A single histidine sits among the loops of this binding site, in company with several aspartates and aromatic side chains. The target is a bacterial FCP1 homology domain-containing protein, and the binder was a helical minibinder of 92 residues. All structures and effects on binding here were computed, so they are presumably reasonable guesses rather than measurements.

Target sequence: MNIYLDIDGVILANDIQEAKHSKEFIKYLTDNHNVYWLTTHCKGDAEYTVNFVSRYFDPETIELLKKIKPTNWDTLKTEAIDFDKPFLWFDDQLFDSEKDELDCRNLLDSWIEIDLSKNVDQLKDLIENFPSKSNG

Starting binder: GEEEEEETEELLEREEEEAKELSFRIDERARKLKDPEKLEKLYLLAERLFFAYQYYLYFIRRIPFSSPAHREVPREYKKRIERIESQIEALQ

Predicted structure:
């Protein structure tokens, strides 16, 4: 399955702190799925993205992050999504314009909202009960 | 139209000036902090604040006025800037 992964609010908490369970989550995603960066910190260059986050993670996690593929988009993240394939999008907040792009395709449930302030263990819960989506 | 473009350029000029003053504001704060752990956290947050300003200015320039996102996206980045600034203020 295609996985679109944000950084802020998902694998980083409070702007500068590694999210709880982030290594296990990144490992699960990269071992089992096709993982793509979908983040302001990636505009076509995954090496830049890994360098950006490297100071927040240990070396083992950084090696996992190097497996994540880049995306290229200009103003809305939905520009980079392949809507013809099953996907999940892990992000803490979508813009209304991005929600509208998903909703008009009946794909809003492909967004998995991350809210670590409400559930600090959410990434572990997702590993244990990973969402499964049929094609829309 | 053209009036919205002029207002956008005025906003960009103002916010670019604020971004230039960021390093000075961070240096002033650093002089007051003696705890090495707080100093490290300050510089990590300052780096994030600098990037948040760069993204804010980027989206102001890139999102067309006709797009529904024109106001939404820069507003959310301004909130992010304010959140990071609040974390910096809390280091006192």
């Amino acid at each position: 399955m295609n996985i679109y992964l944000d950084i802020d609010g998902v694998i980083l908490a409070n702007d500068i702190q590694e999210a709880k369970h982030s290594k296990e989550f990144i490992k699960y995603l990269t071992d089992n799925h096709n993982v793509y960066w979908l983040t302001t910190h990636c505009k076509g260059d995954a090496e830049y993205t890994v360098n950006f986050v490297s100071r927040y993670f240990d070396p083992e996690t950084i090696e996992l992050l190097k497996k994540i593929k880049p995306t290229n988009w200009d103003t809305l993240k939905t520009e980079a999504i392949d809507f013809d394939k099953p996907f999940l999008w892990f992000d803490d907040q979508l813009f209304d314009s991005e929600k509208d792009e998903l909703d008009c395709r009946n794909l809003l449930d492909s967004w998995i909202e991350i809210d670590l302030s409400k559930n600090v263990d959410q990434l572990k819960d997702l590993i244990e009960n990973f969402p499964s989506k049929s094609n829309g | 139209g053209e009036e919205e473009e002029e207002e956008t350029e005025e906003l960009l000029e103002r916010e670019e000036e604020e971004a230039k003053e960021l390093s000075f504001r961070i240096d002033e704060r650093a002089r007051k902090l003696k705890d090495p752990e707080k100093l490290e956290k300050l510089y990590l947050l300052a780096e994030r604040l600098f990037f948040a300003y760069q993204y804010y200015l980027y989206f102001i320039r890139r999102i067309p006025f006709s797009s529904p996102a024109h106001r939404e996206v820069p507003r959310e980045y301004k909130k992010r800037i304010e959140r990071i600034e609040s974390q910096i203020e809390a280091l006192q």

Binder helix 2 ran past target I16, R55, H41 and D74, while helix 3 met target F95 and D15. Each trial mutated the running best, at first the starting binder.

## Trial 1: Helix 3 glutamates

E72M/E76I replaced two glutamates that lay against target F95. E72 also hydrogen-bonded to target S97 and the D96–S97 backbone, despite the like charge of D96. The pair was disfavored by the calculation. Both new side chains rested on target Q93 and F95, but the hydrogen bonds were gone, and nonpolar contact may have been poor compensation.

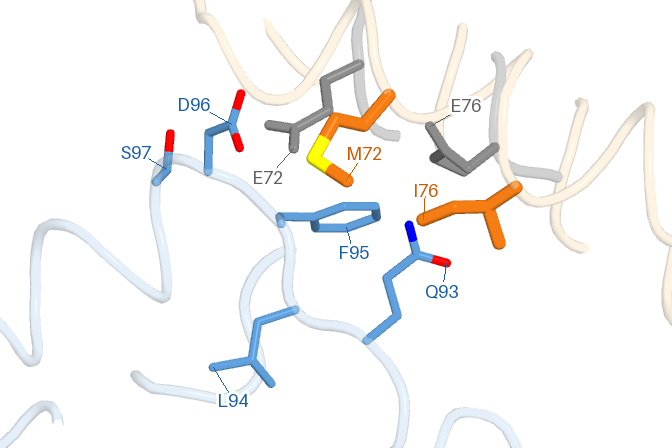
E72M/E76I beside target Q93, F95, D96 and S97, with old side chains gray, new ones orange and target residues blue. These views use one predicted model apiece and draw its polar contacts as dashes; the description keeps to bonds found in a majority of the models.

## Trial 2: Both helices and a loop

L44N/F51L/P68V/R83M altered a leucine against target I16 and R55, a phenylalanine against target F52, a proline grazing target S97 and an arginine paired with target D15. Predicted affinity decreased sharply, and no reliable binding arrangement emerged. Reduced packing and the missing salt bridge could both have contributed.

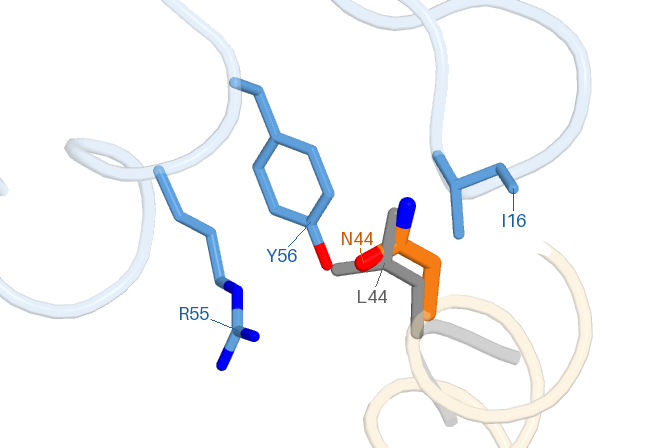
L44N, overlaid on the earlier pose, near target I16, R55 and Y56.

## Trial 3: Tyrosines on helix 2

In L22A/L45Y/A52Y, only L45 had a steady target partner, I16. The result was a predicted gain, and the variant became the running best. Y45 kept the I16 contact, while Y52 reached a hydrogen bond with target D15. Binder R48 and F51 now engaged target H41 as binder Y55 let go. Filling unused space at position 52 plausibly helped, although no mutation was tested alone.

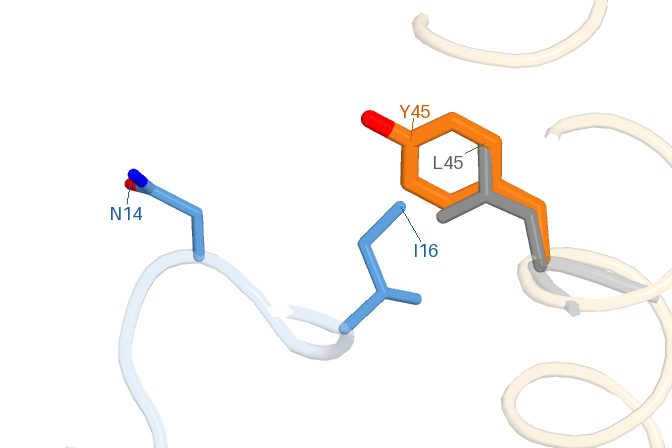
L45Y beside target N14 and I16.

## Trial 4: Two phenylalanines

R48F/E72F changed the arginine that bonded to target D8, H41 and the D15 backbone, along with the glutamate at target D96–S97. The calculation strongly disfavored it and left the binder's placement uncertain. Phenylalanine side chains cannot hydrogen-bond, which probably left polar partners unsatisfied.

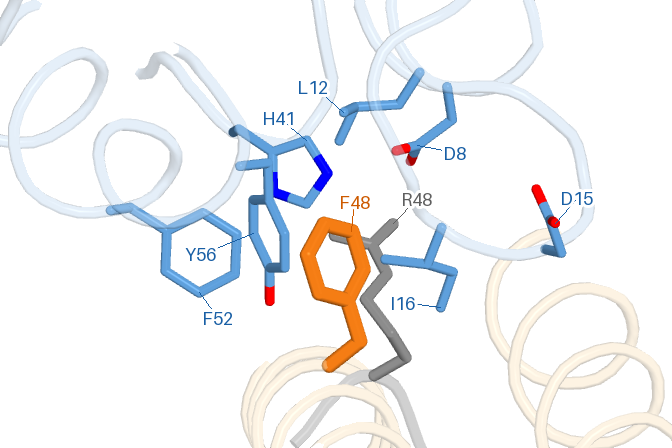
R48F among target D8, D15, H41 and F52.

## Trial 5: Bulkier side chains

L44F/Y52W/E72Y/E76R enlarged residues touching target I16 and R55, D15, D96–S97, and F95, respectively. A large predicted loss followed, with no dependable model of the complex. Crowding was a possible cause, as was the removal of E72.

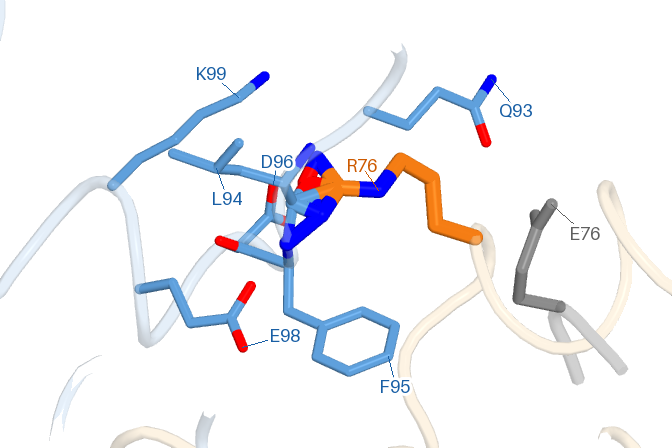
E76R near target Q93, F95 and D96.

## Trial 6: Neighboring charges

E47F/R48Y removed the salt bridges from binder E47 to target R55 and from binder R48 to target D8. The pair was predicted to weaken binding. F47 lay against target F52 and R55, and Y48 bonded to target D8 and H41 amid extensive packing. However, binder Y48 lacked the bond to the target D15 backbone, and binder Y52 and R83 also lost their bonds to D15. The rings may have gained packing at the expense of that polar network.

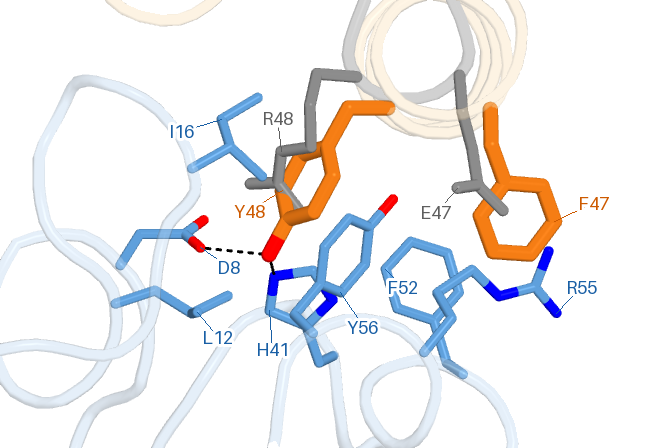
R48Y/E47F among target D8, H41, F52, R55 and Y56.

## Trial 7: Along helix 2

R48Y/Y58R/R62Q/A69L changed the arginine at target D8, two residues bonded to target D74, and an alanine skimming target L76 and S97. This set was heavily disfavored by the calculation, which found no trustworthy docking. Disturbing two separate aspartate contacts at once may have been too much.

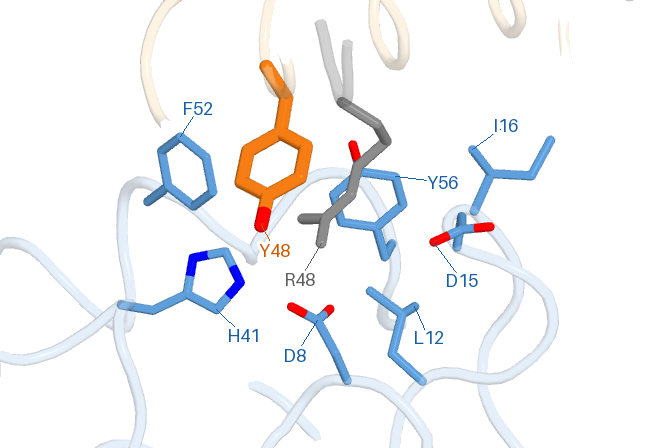
R48Y, overlaid on the earlier pose, near target D8, D15 and H41.

## Trial 8: Around position 51

E47A/F51W/A69T/R80L replaced the partner of target R55 and Y56, the ring against target T40, H41 and F52, and two residues in only light contact. Predicted affinity fell steeply, leaving the binding mode unresolved. Tryptophan may have been too large beside target H41, but its effect was not isolated.

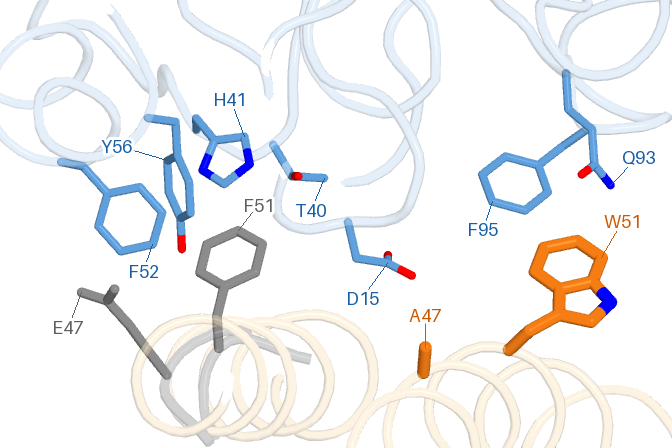
F51W/E47A, overlaid on the earlier pose, near target T40, H41 and F52.

## Trial 9: Three rings and an arginine

F51K/Y55V/Y77A/R83Q removed the ring beside target H41, two tyrosines brushing target T40, and the R83 salt bridge to target D15. The predicted loss was large, and the binder had no well-defined position. Stripping so much aromatic surface from around target T40 was one likely cost.

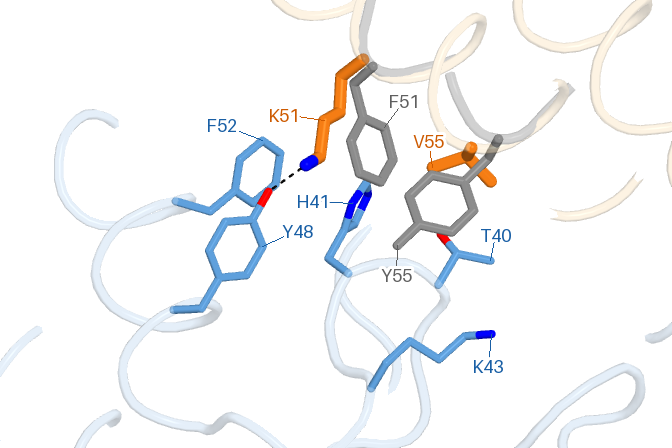
F51K/Y55V near target T40, H41, K43 and F52.

## Trial 10: Smaller side chains

E47S/F51L shortened the glutamate bonded to target R55 and Y56 and the residue covering target T40, H41 and F52. Predicted affinity was essentially unchanged, and the running best stayed. S47 scarcely reached target R55, and L51 retained only target F52. New contacts, from binder K41 to target I16 and a salt bridge from binder R48 to target D15, may have compensated. Neither original side chain appeared indispensable.

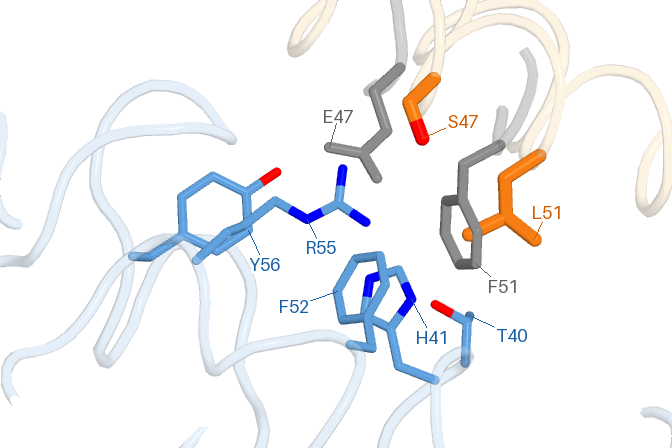
F51L/E47S beside target T40, H41, F52 and R55.

## Trial 11: Positions 44 and 72

L44F/E72Y repeated half of trial 5, replacing the leucine on target I16 and R55 and the glutamate at target D96–S97. It was predicted to weaken binding greatly and gave no credible complex. The other mutations of trial 5 were thus unnecessary for such a loss, though either ring here could have been responsible.

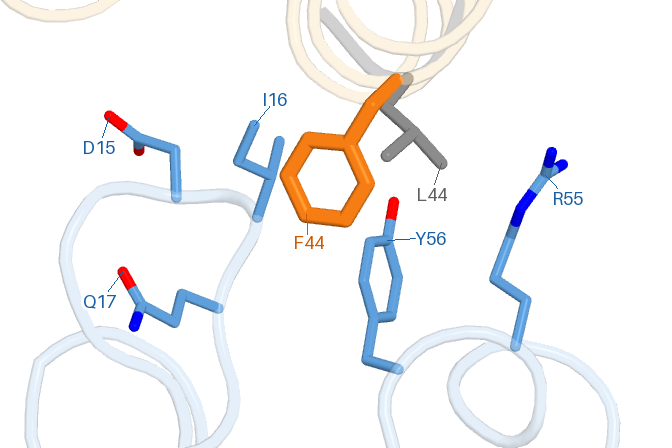
L44F, overlaid on the earlier pose, near target I16, R55 and Y56.

## Trial 12: Facing target D15

R48L/Y52R/A69M changed two residues hydrogen-bonded to target D15 and the alanine near target L76. Predicted affinity dropped markedly, and the model could not place the binder with assurance. Leucine offered no polar group to target D8 or H41, and an arginine one helical turn away apparently could not substitute.

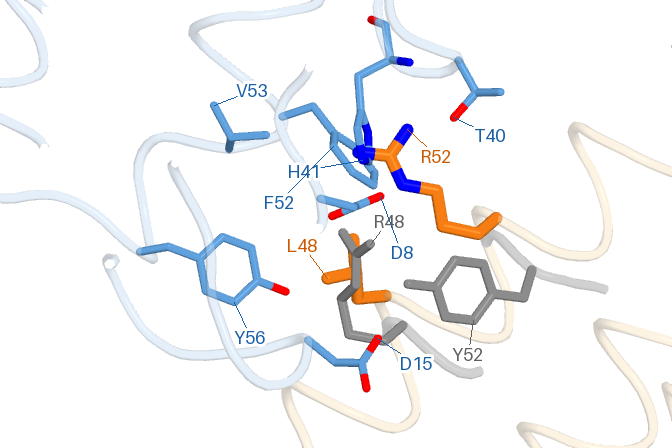
R48L/Y52R, overlaid on the earlier pose, near target D8, D15 and H41.

## Trial 13: Aromatic positions on helix 2

Y45K/F51W/Y52R exchanged the rings touching target I16, H41 and D15, respectively. The calculation disfavored this strongly, with no settled interface. Although the nearby aspartates might seem to invite positive charge, shape may have mattered more. F51W and Y52R had each appeared in another large predicted loss, never alone.

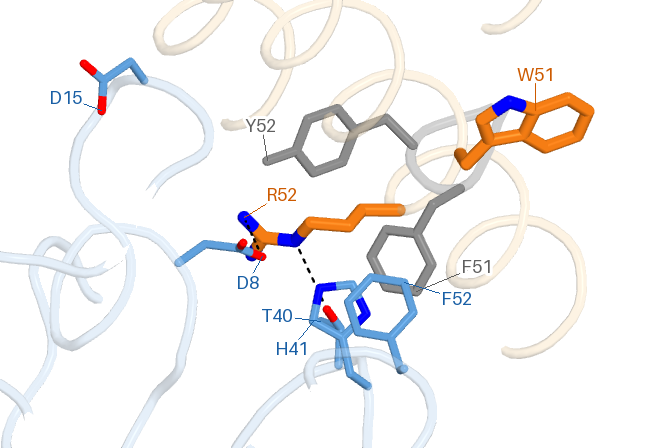
Y52R/F51W near target D8, D15, T40 and H41.

## Trial 14: Along helix 3

E72F/Y77F/R83H altered the glutamate at target D96–S97, a tyrosine lightly touching target T40 and F95, and the arginine paired with target D15. A large predicted loss resulted, and the docking was unreliable. Y77F was conservative, so suspicion fell more on the two charged positions.

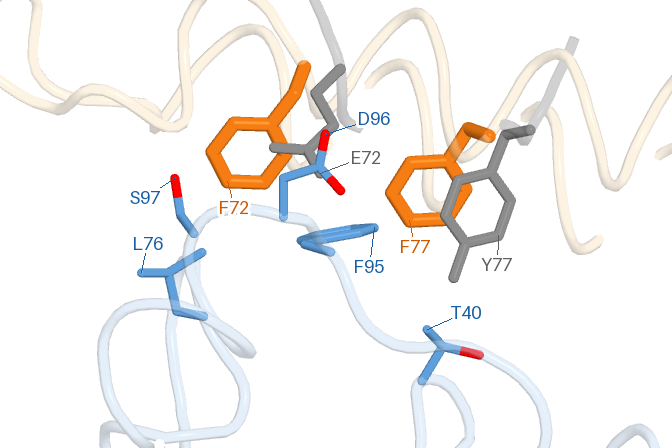
E72F/Y77F near target T40, F95, D96 and S97.

## Trial 15: Positions 48 and 70

R48Q/H70R replaced the arginine bonded to target D8, D15 and H41, and a histidine without steady target contact. Predicted affinity increased, and both mutations were carried forward. Q48 hydrogen-bonded to target D8, H41 and the D15 backbone, while R70 had no lasting partner. Binder L44 gained contact with target Y56, although binder Y52 lost its bond to target D15. Unlike the earlier replacements, glutamine kept all of position 48's polar partners, suggesting that hydrogen bonding and fit mattered more than charge.

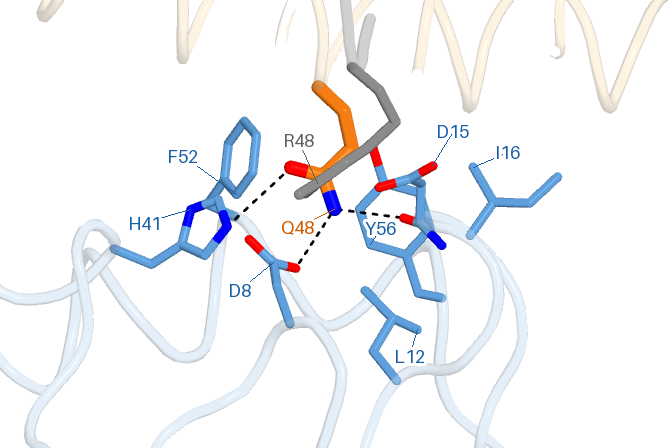
R48Q among target D8, D15, H41 and Y56.

## Trial 16: Across the interface

F51L/F59K/E76Y changed the residues resting on target T40, H41 and F52, on D74 and T75, and on F95, respectively. The combination brought a predicted loss. L51 again kept only target F52, and Y76 lay against target Q93 and F95. K59 touched target W73 and bonded to the D74 backbone, but approached the positive target K43. Since F51L had been tolerated in trial 10, that repulsion was a plausible cause, alongside binder Q48's lost bond to target H41.

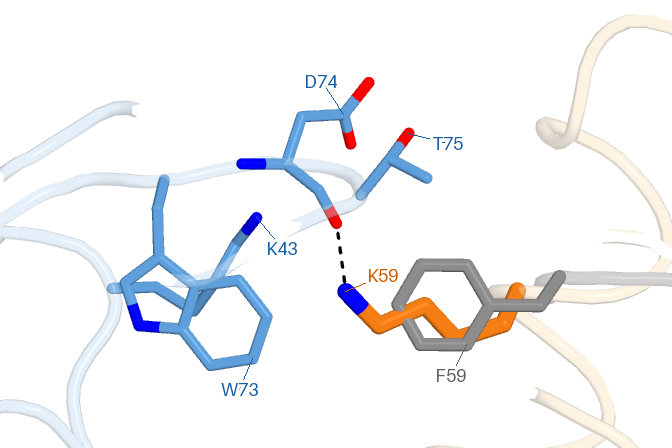
F59K beside target K43, W73, D74 and T75.

## Trial 17: Polar residues

R62Y/E72N/R80N/Q87L removed salt bridges from R62 to target D74 and from R80 to target D15 and D92. It also shortened E72 at target D96–S97 and replaced a glutamine grazing target N14 and D15. Binding was predicted to weaken severely, with no convincing arrangement of the chains. The asparagines may have been too short to preserve the original bonds.

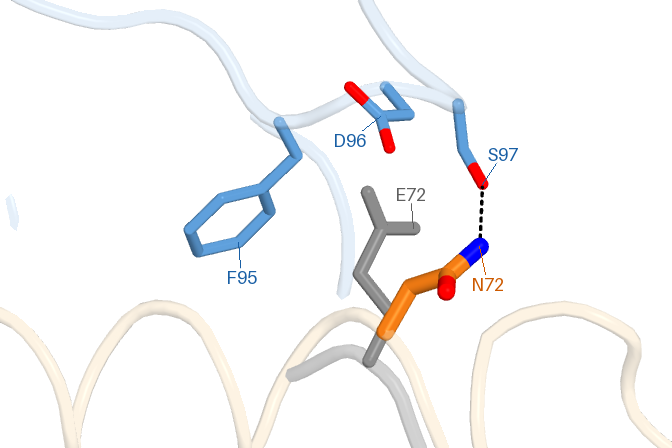
E72N near target F95, D96 and S97.

## Trial 18: Positions 72 and 83

E72F/R83S replaced the glutamate bonded to target D96–S97 and the arginine paired with target D15. Predicted affinity decreased greatly, and the binder's position was again doubtful. As in trial 14, helix 3 had probably lost polar anchors at both ends, whose separate contributions remained unknown.

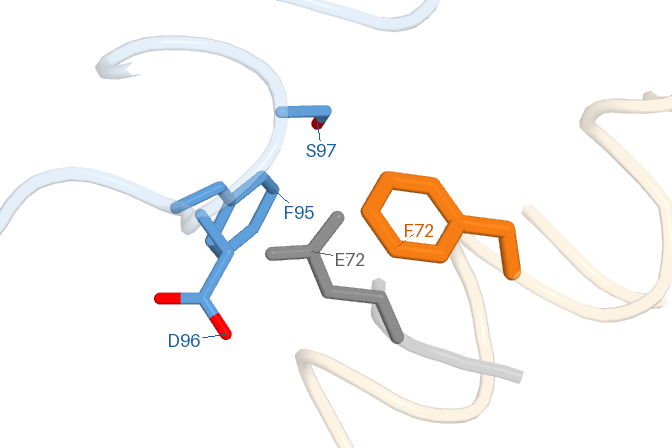
E72F near target F95, D96 and S97.

## Trial 19: Helix 2 and position 69

F51H/Q54G/R62K/A69L changed the ring on target T40, H41 and F52, a glutamine with no steady partner, the arginine paired with target D74, and an alanine just reaching target T75. The calculation favored the set, and it became the running best. H51 hydrogen-bonded to the side chain and backbone of target T40 while still lying against H41, and L69 met target L76. Neither G54 nor K62 held a steady contact. A polar ring and added nonpolar packing may together have outweighed the lost salt bridge.

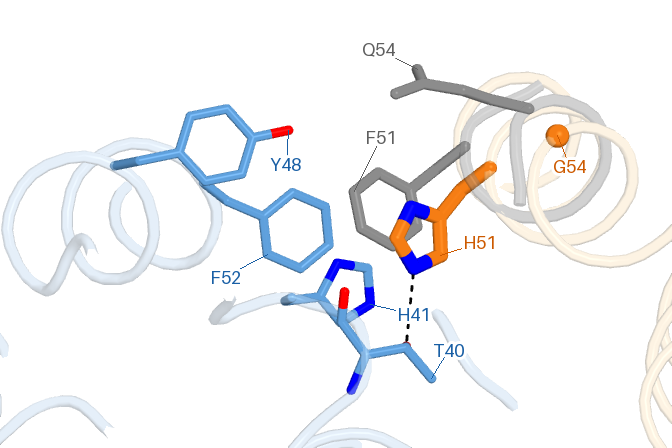
F51H/Q54G near target T40, H41, Y48 and F52.

## What the target wants

The best design combined the mutations of trials 3, 15 and 19. Its modelled interface was confident, and the calculation favored it far above the start.

Final binder: GEEEEEETEELLEREEEEAKEASFRIDERARKLKDPEKLEKLYLYAEQLFHYYGYYLYFIRKIPFSSPLRREVPREYKKRIERIESQIEALQ

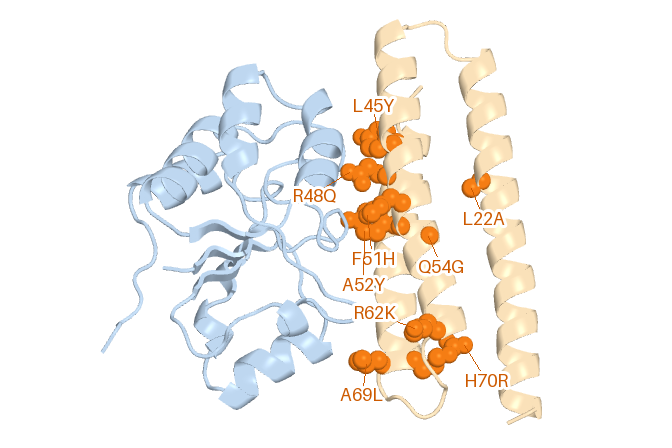
The final complex, with the target pale blue, the binder pale orange and side chains that differ from the start as orange spheres.

The predictions favored a hydrogen-bonding center on binder helix 2: glutamine at 48 for target D8, D15 and H41, histidine at 51 for target T40, and tyrosines at 52 and 55 for target D8 and T40. Packing flanked it, with binder L44 and Y45 on target I16, F59 on target D74 and T75, L69 on target L76, and V73 and Y77 on target F95.

On helix 3, they favored keeping glutamate at 72 for target S97 and the adjacent backbone, and arginines at 80 and 83 for the acidic patch of target D15 and D92. Every variant replacing one of these was a predicted loss, though always with other mutations. The salt bridges from binder positions 47 and 62 appeared more dispensable.

With the same caution about combined mutations, the predictions argued against rings at 44, 48 and 72, leucine at 48, tryptophan at 51, arginine at 52, and lysine at 59 beside target K43. Added bulk was generally disfavored where it displaced hydrogen bonds.